# A minibinder against the toxin RelE

Target, the addiction module toxin RelE from Pseudomonadota: MRLDWSVLAVADRERIFDYVATDNPRAAVALDERIEQHVEVLLAFPESGRPGRVEGTRELIVGGTPYIAAYRIDSRAIRILRILHMSQLWPDGLP

Starting binder, 92 residues: SERAYNYFLFRFLLGEFRSRNPGVDEAEIREVAKAVRAYYLDGDEAGLERKIRSIRSPRLVDFVRAVLDSGFDFEKMPPDLQDRYRALMESR

Folding the sequences together gives this model.
């Protein structure tokens, strides 16, 4: 089982990093390291995330951060689809 | 900042290196990552050089020196390292 980062997920990480690093480079590094560490746990525990907003996906809360990793379990890989901020709307009240 | 972004980029390249070199000691990789982090954040050039000289894996040393020789600037990295990053981005 391998870990695959989608282009969008890498772009999400870069955007988050740049935003935080503007004010606090050490915090940006620590945050991105924490994202990577939590996502790597999925190699051992693929079903740790909750069922995702998109059918066939799952979402892992990155502990100690406002971020969630949206991912898919494949037969040979964990595919990280997006890294999303919790403040983005979650469909409990959307049409 | 550019220095913090270069560290971010280094971590992706190191991940690719790990994938292609499964026999390299994971503890040594972690030690190098820590030394590079201190170099990027604190300017600890001497600490990084000491760590590189202590690493036993020749492939890991070669990788880290190639990145250092570029000044940790993606646009100045050897073409093969640039190509590997682009391939990673395309694999999805």
């Amino acid at each position: 089982m391998r870990l695959d980062w989608s282009v969008l997920a890498v772009a999400d990480r870069e955007r988050i990093f740049d935003y935080v690093a503007t004010d606090n480079p050490r915090a940006a590094v620590a945050l991105d390291e924490r994202i990577e560490q939590h996502v790597e746990v999925l190699l051992a525990f693929p079903e740790s995330g909750r069922p995702g907003r998109v059918e066939g996906t799952r979402e892992l809360i990155v502990g100690g951060t406002p971020y969630i990793a949206a991912y898919r379990i494949d037969s040979r890989a964990i595919r990280i689809l997006r890294i999303l901020h919790m403040s983005q709307l979650w469909p409990d009240g959307l049409p | 900042s550019e220095r913090a972004y270069n560290y971010f980029l280094f971590r992706f390249l190191l991940g690719e290196f790990r994938s292609r070199n499964p026999g390299v000691d994971e503890a040594e990789i972690r030690e190098v990552a820590k030394a590079v982090r201190a170099y990027y954040l604190d300017g600890d050039e001497a600490g990084l050089e000491r760590k590189i000289r202590s690493i036993r894996s020749p492939r890991l040393v070669d990788f880290v020196r190639a990145v250092l020789d570029s000044g940790f600037d993606f646009e100045k990295m050897p073409p093969d390292l640039q190509d590997r990053y682009r391939a990673l981005m395309e694999s999805r």

The site lay mostly on the helices of RelE. Its nonpolar surface included Val10, Phe17, Pro25 and Val29, and among these ran the acidic Glu14, Asp32, Glu33, Glu36 and Glu40 and the basic Arg13 and Arg26. The starting binder faced this surface with Ala4, Tyr7, Phe8, Arg11, Phe12 and Arg18 from helix 1, and with Arg37, Leu41 and Asp42 from helix 2.

All structures and binding outcomes described here were computed rather than measured. In each round, the best design so far, called the baseline, was mutated, and the variant was compared with it.

## Helix 2 opposite target Arg26 and Val29

In round 1, owing to p.Leu41Asp, the modelled complex weakened. Binder Leu41 had rested against target Val29. The variant could not be placed reliably, so its contacts were unknown, but a short, charged side chain was probably a poor partner for valine.

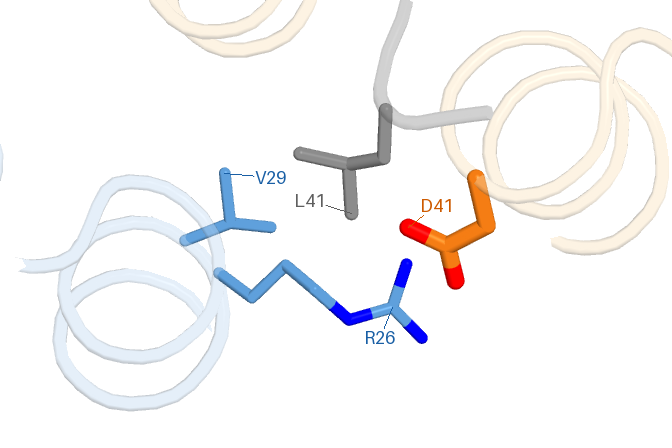
The binder mutation p.Leu41Asp beside target Arg26 and Val29, with the old side chain in gray, the new one in orange and target residues in blue. These views use one predicted model apiece and draw its polar contacts as dashes; the description keeps to bonds found in a majority of the models.

The call for p.Asp42Ser in round 2 was that predicted binding fell sharply. Binder Asp42 had formed a salt bridge with target Arg26. Serine is polar but neutral, and the missing charge may explain why no dependable binding arrangement emerged.

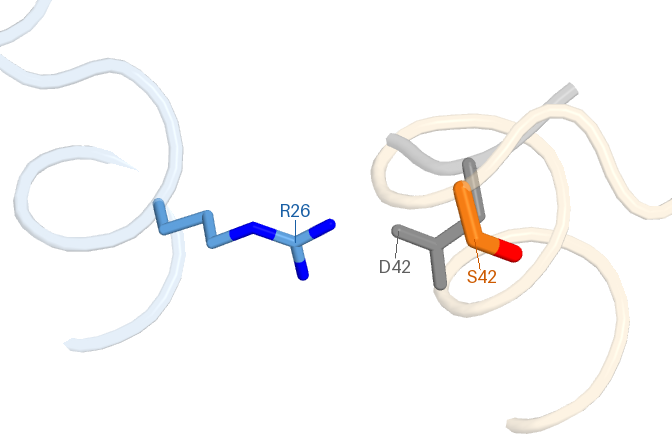
The p.Asp42Ser variant laid onto the baseline pose, with target Arg26.

With p.Leu41Glu in round 3, computed binding came out far weaker than for the baseline, and the binder's position was uncertain. Glutamate has a methylene more than aspartate, yet it fared no better in place of the leucine that had covered target Val29. Its tip is still a carboxylate, which is costly to remove from water.

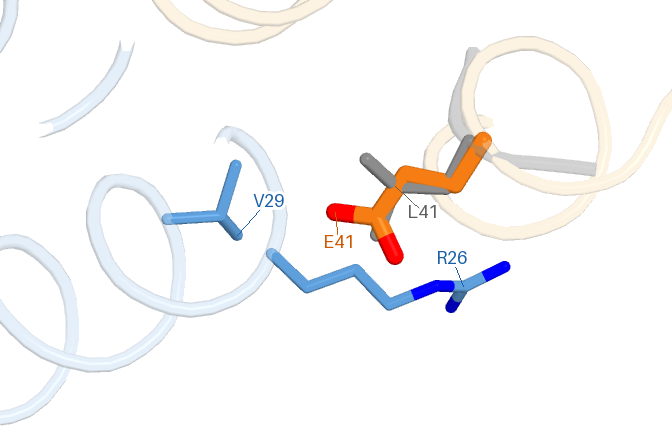
The p.Leu41Glu variant overlaid on the baseline pose, near target Arg26 and Val29.

Against the baseline, p.Leu41Gly in round 4 greatly lowered predicted affinity and gave no trustworthy pose. Glycine removed the side chain without adding charge, suggesting that the packing on target Val29 was valuable in itself. Its flexibility may also have loosened helix 2.

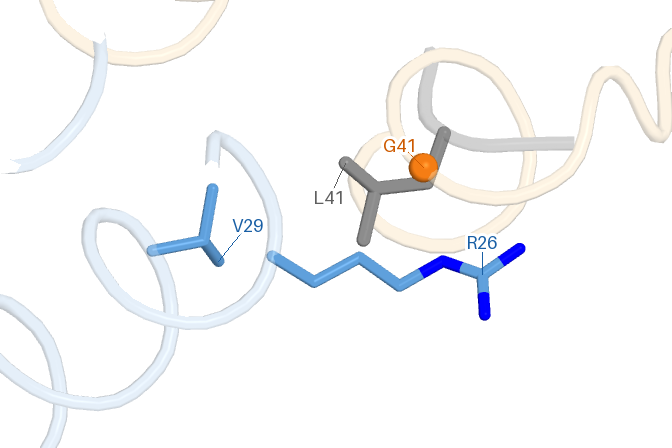
Binder p.Leu41Gly with target Arg26 and Val29.

## Helices 1 and 2 across the helical face

Owing to p.Ala4Leu in round 5, the complex was predicted to weaken. Binder Ala4, early in helix 1, had tucked its methyl group against target Phe17 and Pro25. Leucine kept the nonpolar character but perhaps needed too much room, although the variant's structure was too uncertain to establish a clash.

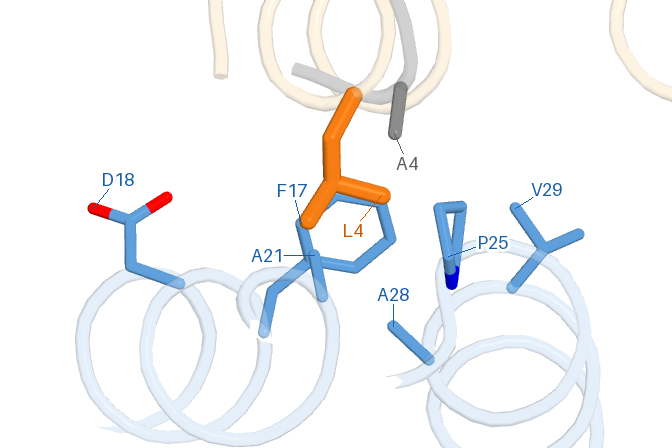
The p.Ala4Leu variant on the baseline pose, among target residues including Phe17, Ala21, Pro25 and Val29.

For p.Arg11Leu in round 6, the prediction was that binding went down. Binder Arg11 had lain against target Asp32 and Glu33 and formed salt bridges with Asp32 and Glu36, despite the nearby positive charge of target Arg13. The leucine variant found no convincing pose. Any relief from repulsion was apparently worth less than the salt bridges.

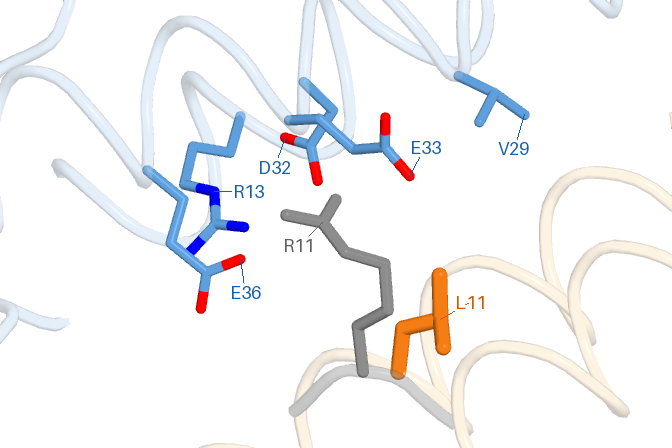
Binder p.Arg11Leu with target Arg13, Val29, Asp32, Glu33 and Glu36.

With p.Arg37Leu in round 7, modelled binding came out weaker than the baseline's. From helix 2, binder Arg37 had both packed against target Glu33 and paired with its charge. The new contacts were unresolved, but leucine could at most have replaced the packing, which pointed to the charge as the useful part.

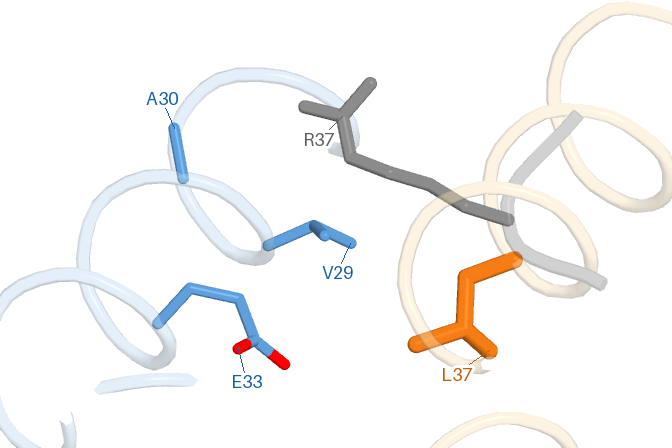
Binder p.Arg37Leu facing target Val29, Ala30 and Glu33.

Relative to the baseline, p.Asp42Gln in round 8 cut expected affinity steeply and left the pose in doubt. Glutamine offered more reach than serine but was equally neutral. Together, the two results suggested that target Arg26 needed a negative partner, and that polarity alone was insufficient.

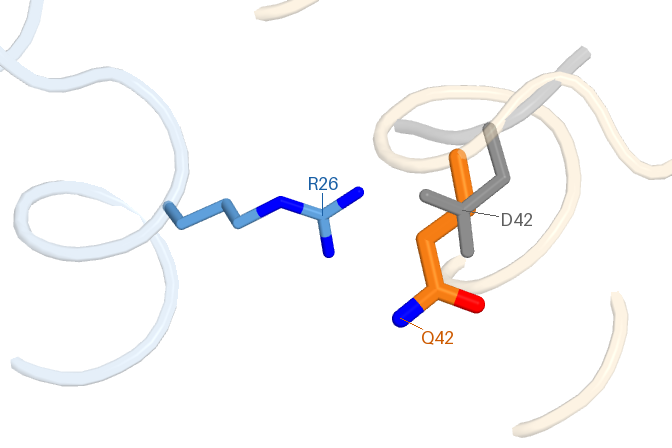
The p.Asp42Gln variant superposed on the baseline pose, next to target Arg26.

In round 9, p.Tyr7Met weakened the computed complex. Binder Tyr7 had leaned on target Val29 and hydrogen-bonded to Glu33. Methionine is hydrophobic but has neither the rigid ring nor the hydroxyl, and with no reliable structure for the variant, these losses could not be separated.

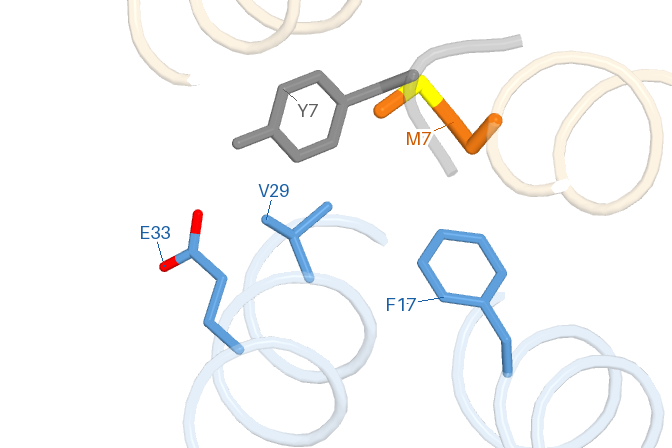
Binder p.Tyr7Met with target Phe17, Val29 and Glu33.

The call for p.Phe8Gln in round 10 was a fall in predicted binding. The ring of binder Phe8 had nestled among target Arg13, Glu14, Phe17 and Asp32, a reminder that charged residues also offer carbon surfaces for packing. Glutamine's placement remained unclear, but a flexible, polar amide probably filled this space poorly.

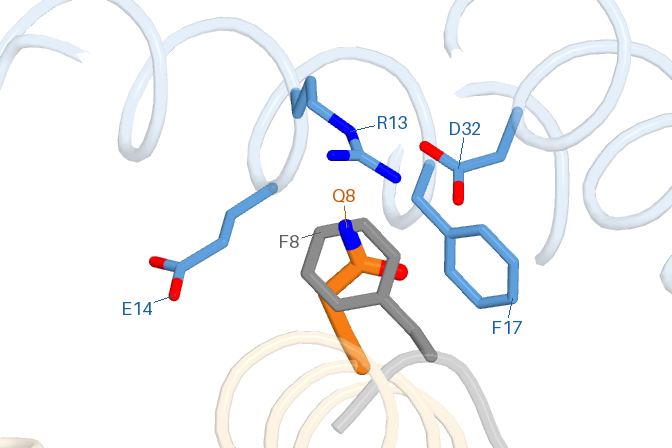
Binder p.Phe8Gln amid target Arg13, Glu14, Phe17 and Asp32.

With p.Tyr7Arg in round 11, predicted binding came out far below the baseline, without a well-defined pose. Arginine might in principle have paired with target Glu33, the tyrosine's hydrogen-bond partner. Alongside the methionine result, this suggested that the position suited a ring on target Val29 combined with a polar tip.

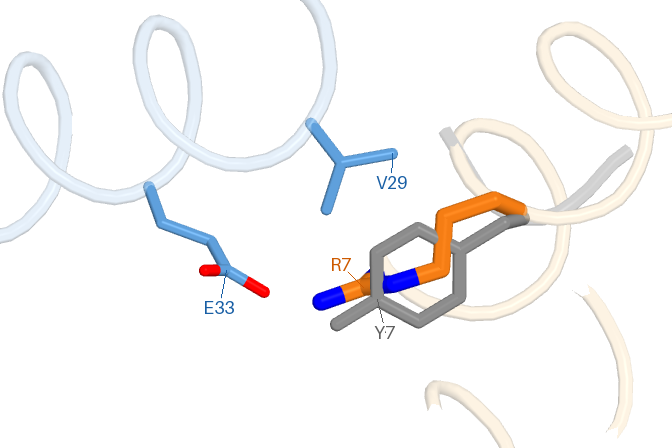
The p.Tyr7Arg variant laid onto the baseline pose, with target Val29 and Glu33.

Compared with the baseline, p.Phe8Arg in round 12 lowered computed affinity, and the binder could not be positioned with confidence. Target Glu14 and Asp32 offered opposite charges, but Arg13 bordered the same space. As with glutamine, the simplest reading was that the aromatic packing was hard to replace.

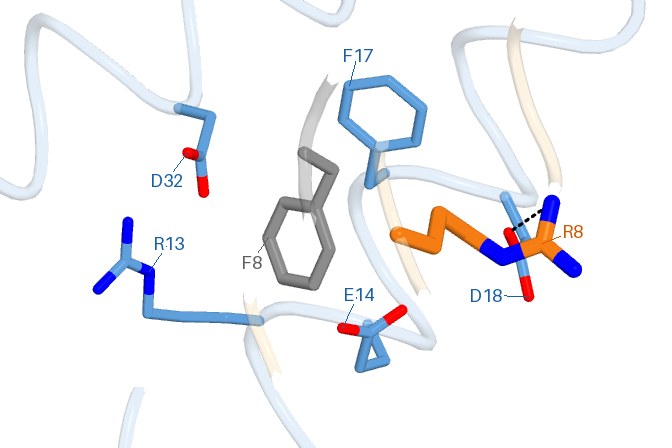
Binder p.Phe8Arg with target Arg13, Glu14, Phe17, Asp18 and Asp32.

After p.Arg18Glu in round 13, the modelled complex stayed about as strong as before. Binder Arg18 had formed a salt bridge with target Glu40, whereas the glutamate made no lasting contact. This bridge therefore seemed dispensable, perhaps because it lay at the edge of the site, where water screens charges. The mutation was not kept.

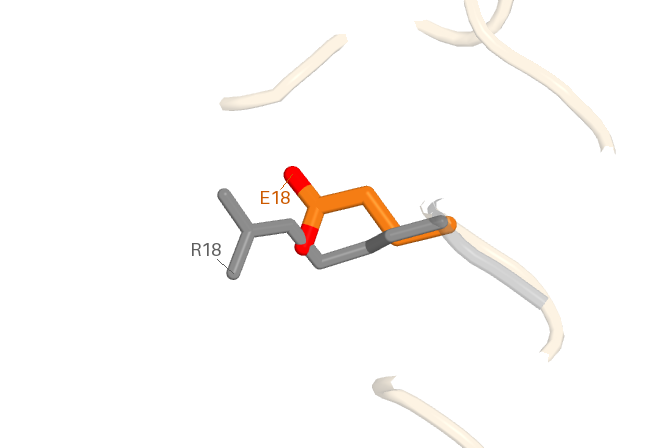
Binder p.Arg18Glu, with the old binder laid onto the new pose and no target residue close enough to draw.

For p.Leu41Lys in round 14, the call was that expected binding dropped heavily. No credible pose emerged, and lysine's long carbon stem apparently could not stand in for leucine on target Val29. Acidic, basic and absent side chains had all fared worse here, consistent with a need for nonpolar bulk. The starting design remained the baseline.

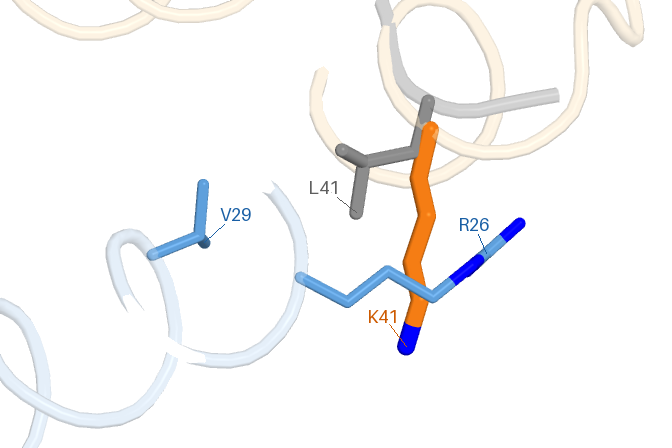
The p.Leu41Lys variant on the baseline pose, beside target Arg26 and Val29.

## Facing the target's N-terminal strand and helix

With p.Ser91Gly in round 15, predicted binding came out stronger than for the baseline. Binder Ser91, in the C-terminal loop, had made no persistent contact, and glycine only grazed target Val7. Elsewhere, binder Ser1 gained a backbone hydrogen bond to target Asp18, binder Tyr7 and Tyr40 came against target Phe17, and Tyr7 lost its hydrogen bond to target Glu33. The local contact hardly explained the gain, though a more flexible tail may have let the binder settle differently. Gly91 was carried forward.

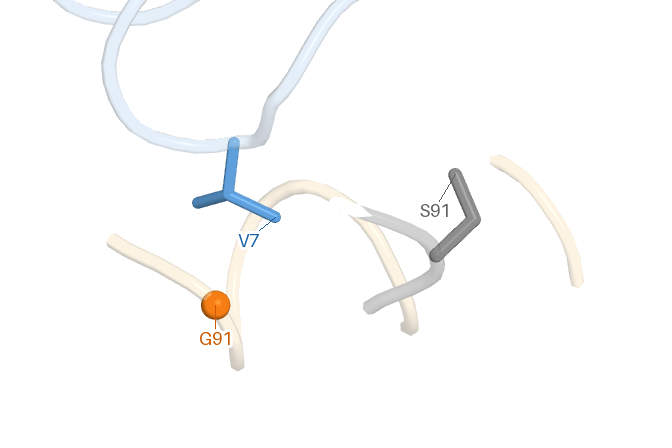
Binder p.Ser91Gly near target Val7, with the old binder laid onto the new pose.

Against this new baseline, p.Ser19Asn in round 16 greatly raised predicted affinity. Binder Ser19 had lacked a steady partner. Asparagine packed against target Arg2 and hydrogen-bonded to the backbone of Leu3, so its longer amide plausibly anchored this end of helix 1 to the target's strand.

The pose also shifted. Binder Tyr5 gained a hydrogen bond to target Glu14 and packing on Phe17, and binder Tyr7 recovered its bond to target Glu33. Binder Ala4 and Tyr7 left target Phe17, and binder Ser1 released target Asp18. Asn19 joined the baseline.

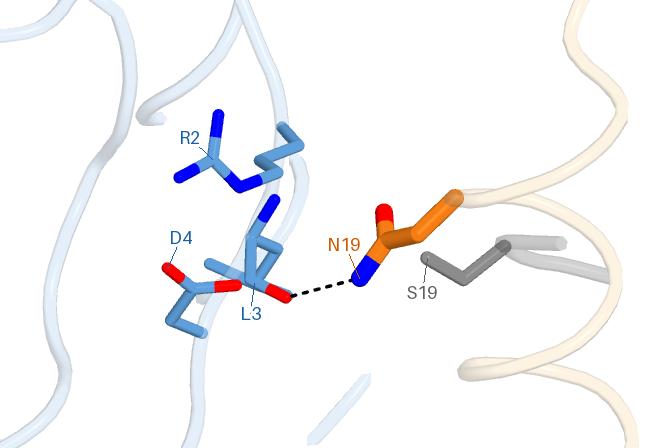
Binder p.Ser19Asn with target Arg2, Leu3 and Asp4.

Owing to p.Phe12Leu in round 17, the computed complex strengthened greatly. Binder residue 12, in helix 1, lay against target Val10 both before and after, so the contacts did not explain the result. The smaller nonpolar side chain may simply have fitted more easily. Leu12 was retained.

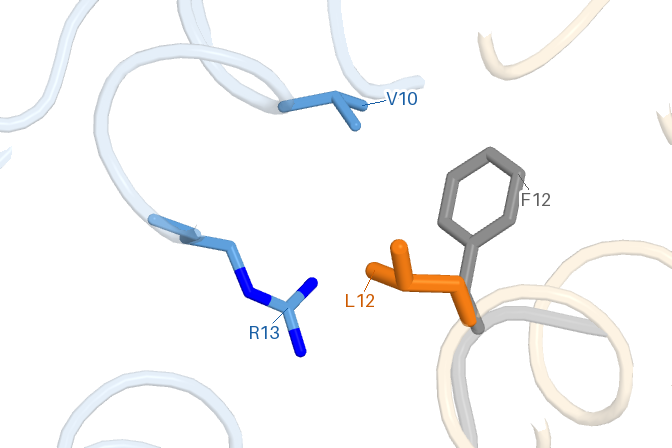
Binder p.Phe12Leu beside target Val10 and Arg13.

The call for p.Tyr5Arg + p.Arg84Ile + p.Leu88Val in round 18 was that predicted binding went up. In helix 1, binder Tyr5 had hydrogen-bonded to target Glu14 and packed against Glu14 and Phe17. Arginine kept the contact with Phe17 and formed salt bridges with target Glu14 and Asp18, a plausible match for acids beside a ring.

In helix 5, binder residue 84 had no stable target contact as either arginine or isoleucine. Binder Leu88 had only brushed target Val7 and Val10, whereas Val88 packed against Val10. Meanwhile, binder Leu12 traded target Val10 for Arg13, and binder Arg37 lost its packing on target Glu33 but kept the salt bridge. All three mutations were kept, and none could be credited alone.

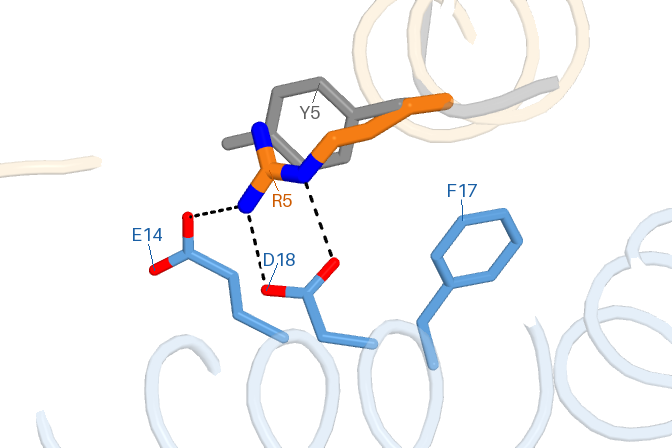
Binder p.Tyr5Arg with target Glu14, Phe17 and Asp18.

## The interface as a whole

The best design carried p.Tyr5Arg + p.Phe12Leu + p.Ser19Asn + p.Arg84Ile + p.Leu88Val + p.Ser91Gly. It ranked far above the start in predicted binding, and its interface was modelled with confidence.

Its sequence: SERARNYFLFRLLLGEFRNRNPGVDEAEIREVAKAVRAYYLDGDEAGLERKIRSIRSPRLVDFVRAVLDSGFDFEKMPPDLQDIYRAVMEGR

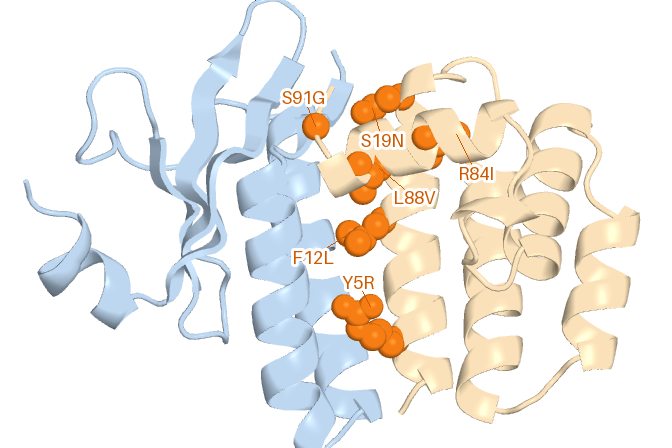
The whole final complex, with the target in pale blue, the binder in pale orange and side chains that differ from the start as orange spheres.

At the center of the interface, the predictions favored a small binder residue at position 4 against target Pro25, tyrosine at 7 spanning target Val29 and Glu33, phenylalanine at 8 beside target Phe17, and leucine at 41 on target Val29. Around these they favored matched charges: binder Arg11 for target Asp32 and Glu36, binder Arg37 for target Glu33, and especially binder Asp42 for target Arg26. The charge of binder Arg18 appeared to matter little.

The models also preferred asparagine at binder position 19, which in the final complex hydrogen-bonded to target Asp4 as well as the Leu3 backbone, along with leucine over phenylalanine at 12 and glycine at 91. Binder Arg5, Ile84 and Val88 were supported only as a set. The predictions argued against extra bulk at binder position 4, removing the rings at 7 or 8, neutralizing 11, 37 or 42, and placing a charge or a glycine at 41.